The target is an ABM domain-containing protein from leotiomyceta, possibly one domain of a longer chain: MASLHITWHFAPEHVPTFYEALRPLHEKLVQEKECLYFNVYDIMQQPGVVRLVEIWDCDMKWMAEVQSKKDYYAPFFEATKKISLQPQNIEFMKGVGEFRFMRL

The starting binder is a 120-residue nanobody (VHH): DVQLVESGGGLVQAGGSLGLSCAASGTISKINLMGWYRQAPGKQREMVATSFFDGSTSYADSAKGRFTISRDNAKNTVYLQMNSLKPEDTAVYYCNYLDLGGYYGPEDYWGQGTQVTVSS

In silico complex, binder last:
């Protein structure tokens, strides 16, 4: 499984603009069968800080060779770049399977 | 920024061999995919071989068994050994570097290309 966090820093008034840019990307990503989890969070203690959490049923090589090359990402990253106060922070994570749980 | 310096290429007879090299310099990420793509005149650029930072590889069907990709992470360099070359392998070969964790999304870098010509 490929797991990642992406964190952005915006002026708080620009967070709605981020959500408008995210909406078309979200529509595409949830159609990908490899996408197992996708959620976005406002960081309550840090107005303007937004975090995306993704879990994919694939390895990191497949993410690099196939998923990352989808052309529907470009509009999203162009829009987020325009309003970002600093470069995004991306963390690729290895799940600790012993502790994994989800209640549906 | 990442800069790619390609070397190798040239004219070779069918059945011959050729080695390509591509060195990456600049801001090198730990999680990257490097590889070789090729483009023949009037055709779309196609993947030939790729090497992920962990040493795992992928090959196009047309390259399997004939081409070998390898990498030297200490030098940030990827190599393509091409054996049993055929006239249909004639193309401009491009080095590619993908930074999966780029500051503004995945970042794709391309070399200038090197011509490989295989005569019959």
């Amino acid at each position: 499984m490929a797991s990642l966090h992406i964190t952005w820093h915006f002026a708080p008034e620009h967070v709605p603009t981020f959500y408008e840019a995210l909406r078309p990307l979200h529509e595409k990503l949830v159609q990908e069968k490899e996408c197992l989890y996708f959620n976005v969070y406002d960081i309550m203690q840090q107005p303007g800080v937004v975090r995306l959490v993704e879990i994919w049923d694939c390895d990191m090589k497949w993410m690099a060779e196939v998923q990352s090359k989808k052309d529907y990402y470009a509009p999203f990253f162009e829009a987020t770049k325009k309003i970002s106060l600093q470069p995004q922070n991306i963390e690729f994570m290895k799940g600790v399977g012993e502790f994994r749980f989800m209640r549906l | 920024d990442v800069q790619l310096v390609e070397s190798g290429g040239g004219l070779v007879q069918a059945g011959g061999s050729l080695g390509l090299s591509c060195a990456a310099s600049g801001t090198i990420s730990k999680i990257n995919l490097m590889g070789w793509y090729r483009q023949a005149p009037g055709k779309q650029r196609e993947m030939v071989a790729t090497s992920f930072f962990d040493g795992s590889t992928s090959y196009a069907d047309s390259a399997k068994g004939r081409f070998t990709i390898s990498r030297d992470n200490a030098k940030n360099t990827v190599y393509l050994q091409m054996n049993s070359l055929k006239p249909e392998d004639t193309a401009v070969y491009y080095c590619n570097y993908l930074d999966l964790g780029g500051y503004y999304g995945p970042e794709d870098y391309w070399g200038q290309g090197t011509q490989v010509t295989v005569s019959s």

The site spans target helices, which supply M60, K61, A64, E65, K69, Y73 and F77, and target strands, which supply I6, E54, I90 and F92. It mixes hydrophobic surface with charges of both signs. Numbering runs sequentially along each chain, without an antibody scheme, and residues belong to the binder unless marked as the target's.

Every structure and every effect on binding here comes from computation, not experiment. Each variant is compared with the best design so far, the parent.

A quick check on I to W at position 31, L to R at position 98 and Y to F at position 104: gain, loss, or wash?

Result: A predicted gain. The pose shifts. In CDR1, I31 touches only target F92, whereas W31 also lies against target I90 and E91 and hydrogen-bonds to the backbone of that I90. In CDR3, position 104 leaves target K81 and P87 for target M63, S68, Y73 and F92, good company for an aromatic ring. Position 98 moves from target A64 to target K69, bringing like charges together, and Y37 and T50 lose hydrogen bonds. No replacement can take sole credit, and all three carry forward.

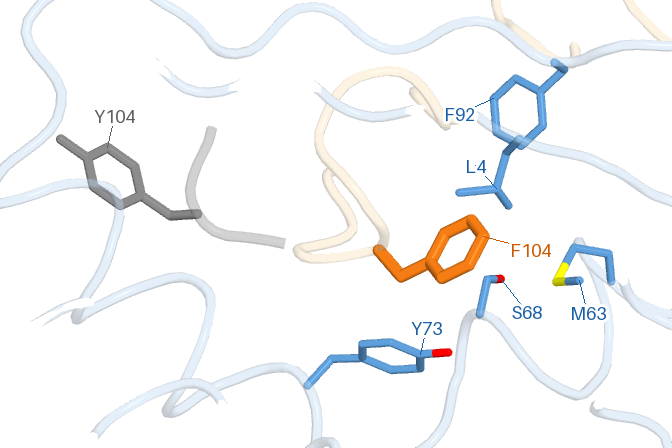
Y to F at position 104 near target M63, S68, Y73 and F92, with the old binder laid onto the new pose, the old side chain gray, the new one orange and target residues blue. The close-ups each come from a single predicted structure, whose polar contacts are dashed; the text goes by what most predictions agree on, which may be fewer bonds.

Does W to F at position 31 make the nanobody bind better?

Result: No, it is predicted to bind far worse. The variant cannot be placed reliably on the target. Phenylalanine is smaller and lacks tryptophan's ring NH, so this pose may depend on the broad ring and its hydrogen bond to the backbone of target I90.

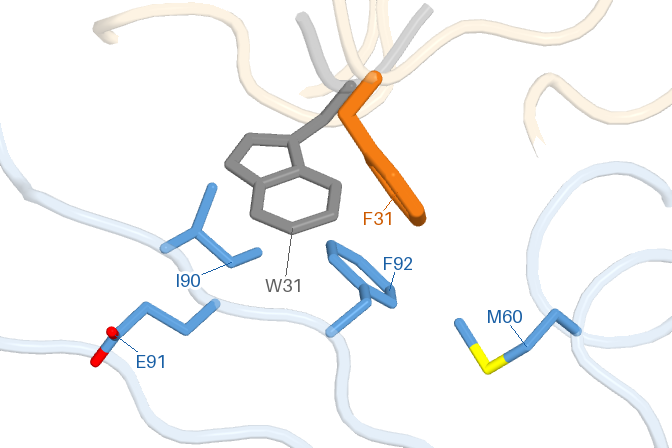
W to F at position 31, with target M60, I90, E91 and F92.

How would you categorise E to P at position 107: affinity-enhancing, affinity-reducing, or affinity-neutral?

Result: Affinity-enhancing, by prediction. Neither residue keeps a steady hold on the target, so direct contacts do not explain it. Proline may stiffen CDR3, or removing the charge may help. Elsewhere, Y37 regains a hydrogen bond to target K69, while W31 and S58 lose some packing. P107 joins the parent.

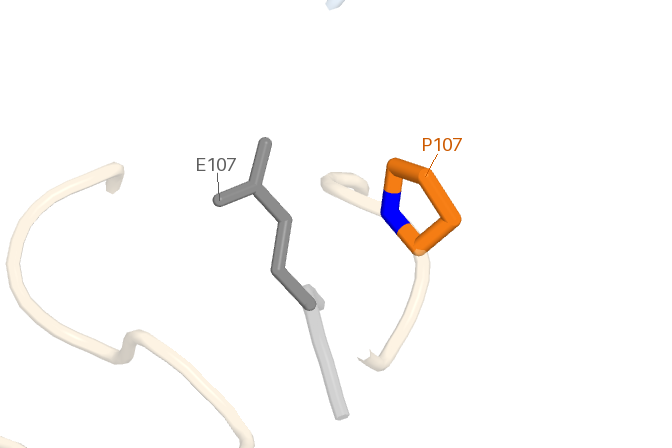
E to P at position 107, with no target residue close enough to draw.

If the binder carried G to R at position 101 and F to D at position 104, would binding get stronger?

Result: No, it is expected to weaken greatly. No dependable pose emerges. In the parent, the G101 backbone hydrogen-bonds to target Q88, and F104 sits among target M63, S68, Y73 and F92. Burying aspartate there is probably costly, though arginine could also distort the loop.

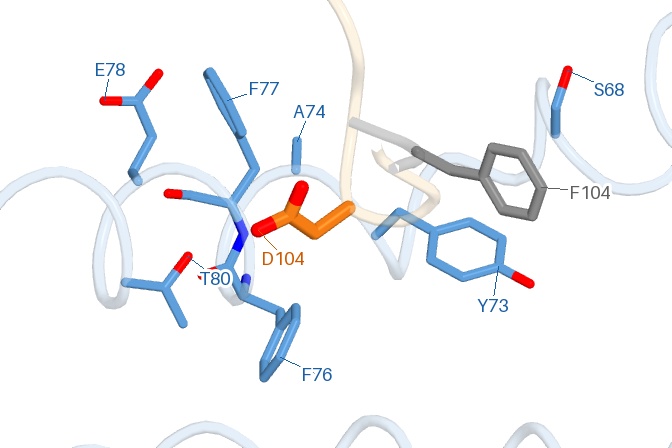
F to D at position 104, with the variant laid onto the parent's pose near target S68, Y73, F76 and F77.

Gain, loss, or wash for L to R at position 33, F to L at position 52 and S to P at position 58?

Result: A large predicted loss. Position 33 trades contact with target A64 for a salt bridge to target E65, but its new charge sits near target K69. Position 52 moves from target K61, A64 and E65 to target M60. P58 cannot make serine's hydrogen bond to target E65, and Y37 and T57 lose hydrogen bonds too. The blame cannot be divided, but a new salt bridge is evidently no guarantee.

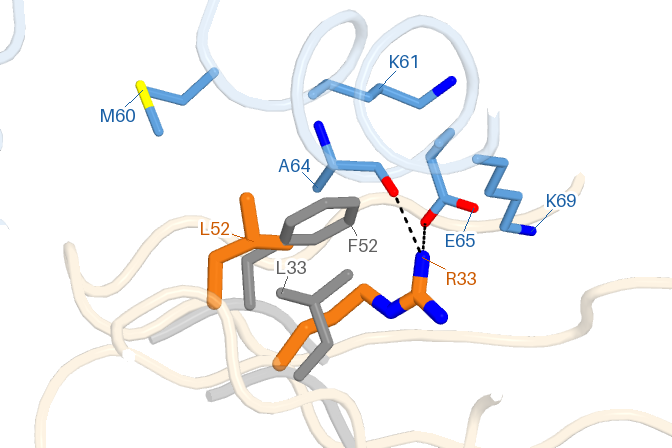
F to L at position 52 and L to R at position 33, with target M60, K61, A64, E65 and K69.

Do S to T at position 58 and Y to F at position 103 improve binding?

Result: No, predicted binding is much worse. The variant's placement is uncertain. In the parent, Y103 occupies a largely hydrophobic pocket that includes target I6, L52, Y73, F76 and I90, and hydrogen-bonds to target E54. Removing its hydroxyl may leave that acid without a partner. Threonine's extra methyl might also disturb the bond from position 58 to target E65.

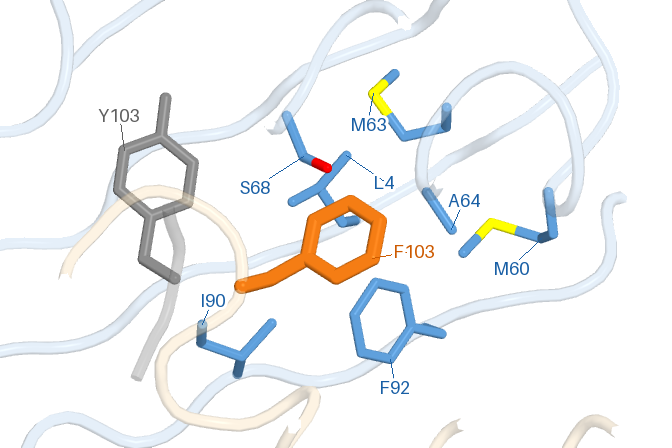
Y to F at position 103, with target M63, A64, S68, I90 and F92.

Are Y to F at position 103 and F to Y at position 104 together affinity-enhancing, affinity-reducing, or affinity-neutral?

Result: Strongly affinity-reducing, as modelled. Again there is no trustworthy pose. The loop keeps both rings and merely moves a hydroxyl to the neighbouring one. F103 is shared with the previous variant, which suggests, without proving it, that the bond to target E54 matters.

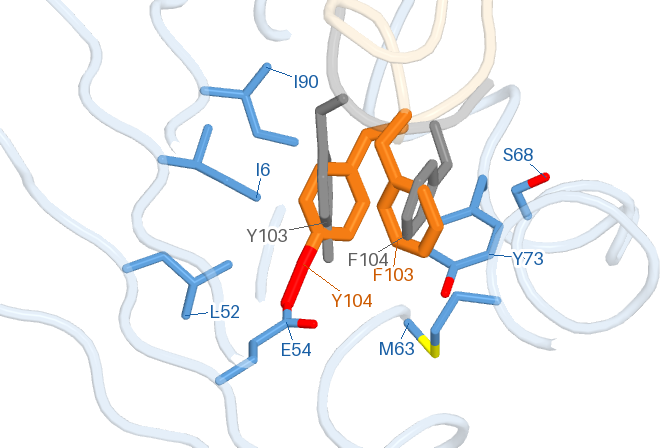
Y to F at position 103 and F to Y at position 104, with target I6, E54, M63 and Y73.

With F to L at position 52 and F to Y at position 104, would binding get stronger?

Result: Yes, it is predicted to strengthen. Position 52 again leaves target K61, A64 and E65 for target M60, a suitable nonpolar partner for leucine. Y104 keeps phenylalanine's neighbours. T50 regains its hydrogen bond to target E65 and W31 its contact with target E91, while Y37 lets go of target K69. Both replacements carry forward. Each appears earlier in a losing variant, so their companions there are the likelier culprits.

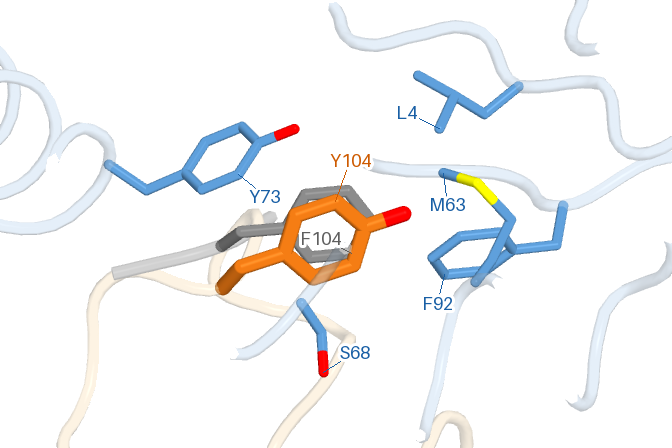
F to Y at position 104, with target M63, S68, Y73 and F92.

A quick check on G to L at position 102, Y to L at position 103 and P to G at position 106: gain, loss, or wash?

Result: A large computed loss. The pose shifts, and L103 lies outside the pocket, against target A64 and S68. Position 102 loses its light contact with target F77 and Q88, position 106 leaves target F77, and W31 loses its grip on the strand. Leucine probably cannot stand in for tyrosine, though changing glycine and proline may also reshape the loop.

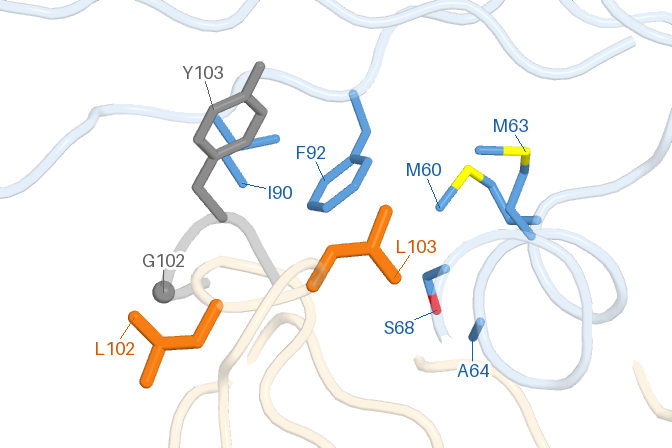
Y to L at position 103 and G to L at position 102, with the old binder laid onto the new pose near target M63, A64 and S68.

Do G to S at position 101 and Y to L at position 104 make the nanobody bind better?

Result: No, modelled binding falls sharply. L104 keeps target S68 and Y73 but misses target M63 and F92, suggesting that a ring is needed to span this patch. The backbone bond to target Q88 passes from position 101 to G102, and W31 loses its bond to target I90. Either replacement could contribute.

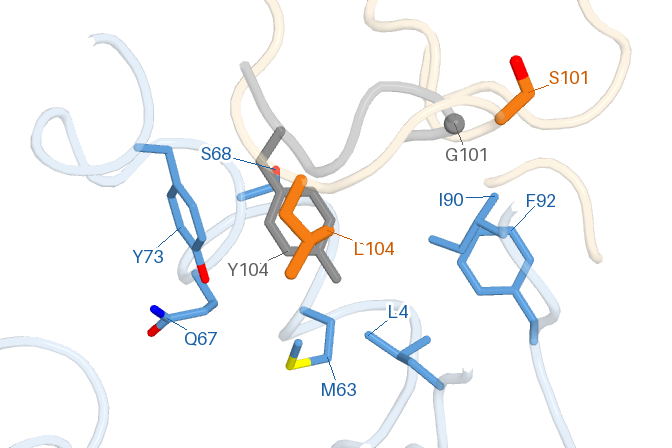
Y to L at position 104 and G to S at position 101, with target M63, S68, Y73, I90 and F92.

Where does T to A at position 50 belong: affinity-enhancing, affinity-reducing, or affinity-neutral?

Result: Strongly affinity-reducing, by prediction. Alanine cannot make threonine's hydrogen bond to target E65, and the variant finds no reliable placement. Earlier parents manage without that bond, however, so threonine may also support the binder's own structure.

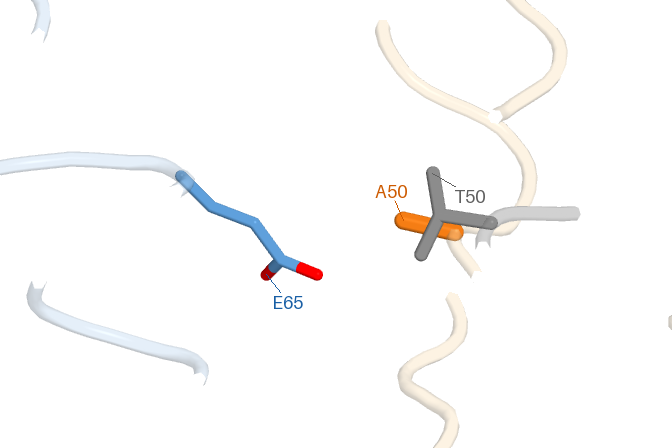
T to A at position 50, with target E65.

If the binder carried G to E at position 102, would it hold the target more tightly?

Result: No, its predicted hold is far weaker. Glycine only brushes target F77 and Q88, and glutamate only brushes target K81. Yet G101 loses its bond to target Q88, and W31 its bond to target I90. Glycine's value probably lies in the loop shape it permits.

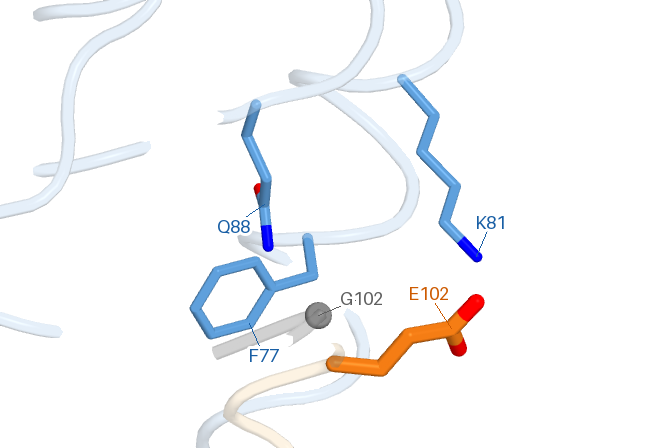
G to E at position 102, with target F77, K81 and Q88.

Gain, loss, or wash for T to H at position 50 and P to L at position 106?

Result: A large predicted loss. Histidine preserves the hydrogen bond to target E65, but L106 gives up proline's contact with target F77. W31 and G101 lose their hydrogen bonds, despite new contacts elsewhere in CDR3. A loosened loop is one plausible cause, and histidine's bulk is another.

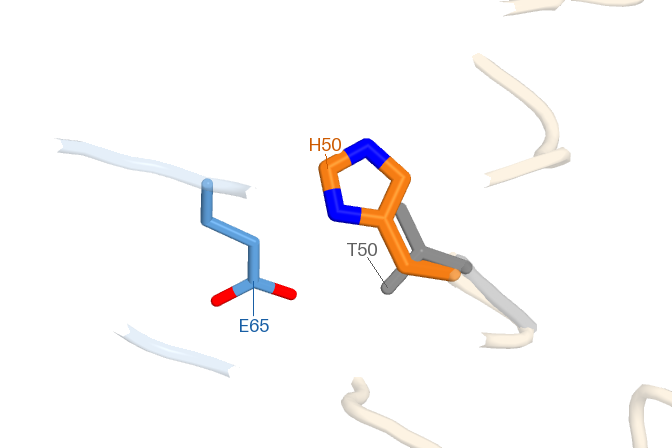
T to H at position 50, with target E65.

Does S to N at position 56 improve binding?

Result: No, computed binding is far worse. S56 merely grazes target K61, yet the asparagine variant has no convincing pose. The contacts do not explain this.

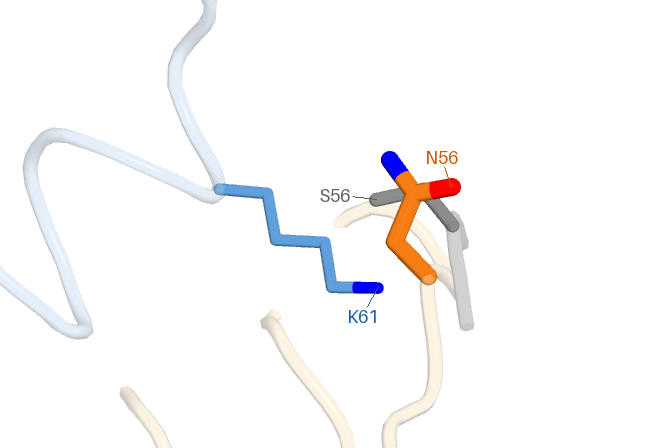
S to N at position 56, with target K61.

How would you categorise L to S at position 100 with G to S at position 102: affinity-enhancing, affinity-reducing, or affinity-neutral?

Result: Severely affinity-reducing, as modelled. The binder's position becomes uncertain. L100 rests against target A64 and F92, nonpolar surface that a small, polar serine would probably cover poorly. Losing the glycine may add to the cost.

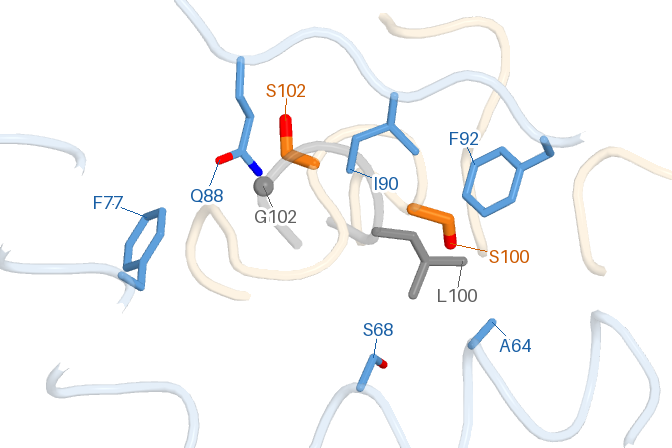
L to S at position 100 and G to S at position 102, with target A64, F77, Q88 and F92.

Would binding get stronger with F to W at position 53?

Result: No, it is expected to weaken. Both rings contact target M60 and F92, but with tryptophan, L100 loses target F92 and W31 loses target I90 and E91. The larger ring may crowd its neighbours, outweighing new hydrogen bonds from Y37 and G102.

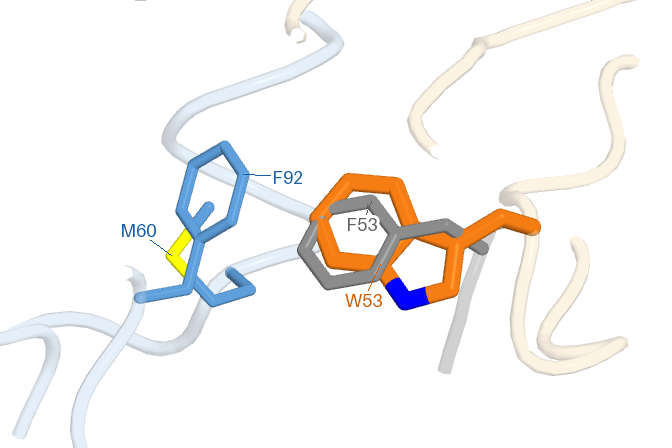
F to W at position 53, with target M60 and F92.

A quick check on W to P at position 31, L to F at position 100 and Y to L at position 103: gain, loss, or wash?

Result: A large computed loss. P31 retains only target F92. F100 skims target I90 and F92, in place of leucine's firmer contact with target A64 and F92. L103 leaves the pocket for target S68, and Y104 moves in to bond with target E54, abandoning target M63 and S68. One tyrosine apparently cannot do both jobs.

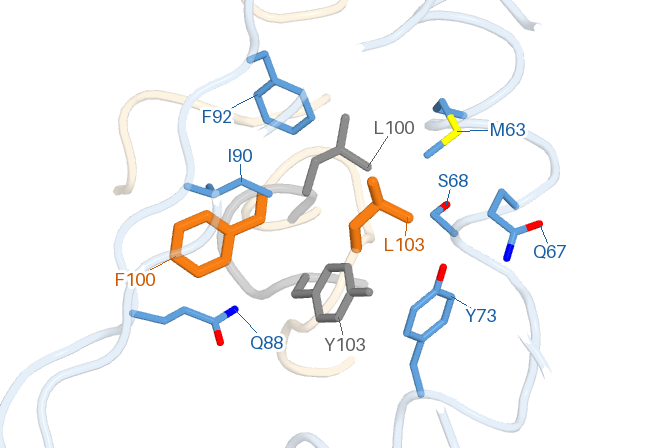
Y to L at position 103 and L to F at position 100, with target S68, Y73, I90 and F92.

Do L to D at position 33, Y to P at position 103 and P to D at position 106 make the nanobody bind better?

Result: No, it is predicted to bind far worse. No credible pose remains. Proline removes the pocket-filling ring, while acids replace the nonpolar residues facing target A64 and F77. Any of these could be damaging.

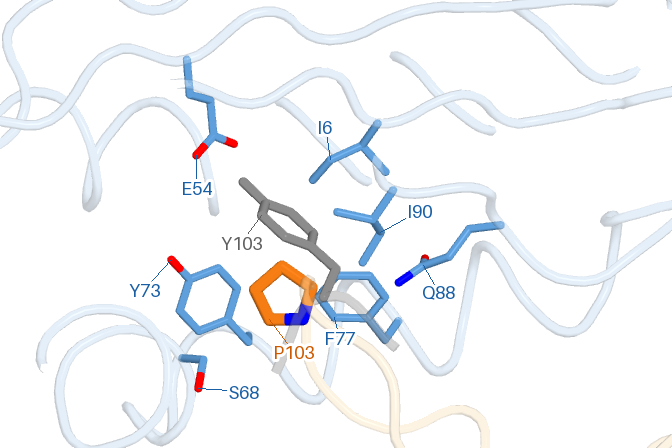
Y to P at position 103, with target I6, E54, Y73 and I90.

Is L to I at position 33 affinity-enhancing, affinity-reducing, or affinity-neutral?

Result: About affinity-neutral, by prediction. Leucine sits against target A64, while isoleucine lightly touches target A64 and E65. Similar size and hydrophobicity seem to suffice, and the parent keeps L33.

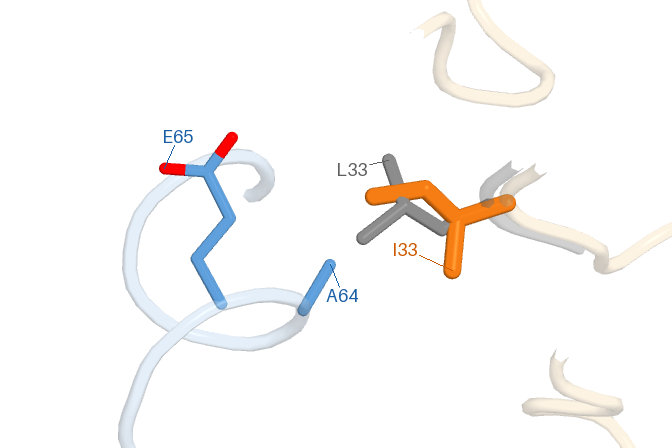
L to I at position 33, with target A64 and E65.

The best design overall carries W31, L52, R98 and P107, with position 104 back at its original tyrosine. Its interface is modelled with confidence, and it is predicted to bind far better than the start: DVQLVESGGGLVQAGGSLGLSCAASGTISKWNLMGWYRQAPGKQREMVATSLFDGSTSYADSAKGRFTISRDNAKNTVYLQMNSLKPEDTAVYYCNYRDLGGYYGPPDYWGQGTQVTVSS

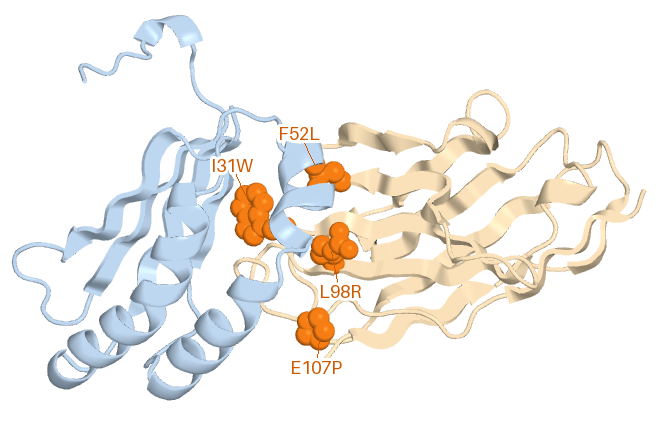
The whole final complex, with the target pale blue, the binder pale orange and side chains that differ from the start as orange spheres.

So what does this target want from a binder? The predictions favor aromatic anchors with distinct jobs. Tryptophan at position 31 lies along target E91 and F92 and bonds to the backbone of target I90. Tyrosine at 103 fills the hydrophobic pocket and offers its hydroxyl to target E54. Tyrosine or phenylalanine at 104 spans target M63, S68, Y73 and F92. Of these, only position 31 is tested alone.

Around the anchors, the predictions favor moderate-sized nonpolar side chains over target M60, A64 and F92: leucine or isoleucine at 33, leucine at 52 and 100, and phenylalanine at 53. They also favor small hydroxyl residues at 50, 56 and 58, facing target K61 and E65, and a CDR3 with glycines at 101 and 102 and prolines at 106 and 107. R98 comes along without its own contribution being established.

They disfavor shrinking the anchors, enlarging position 53, and putting charge at the glycines or against the hydrophobic patches. A new contact does little for predicted binding when it comes at the expense of an anchor.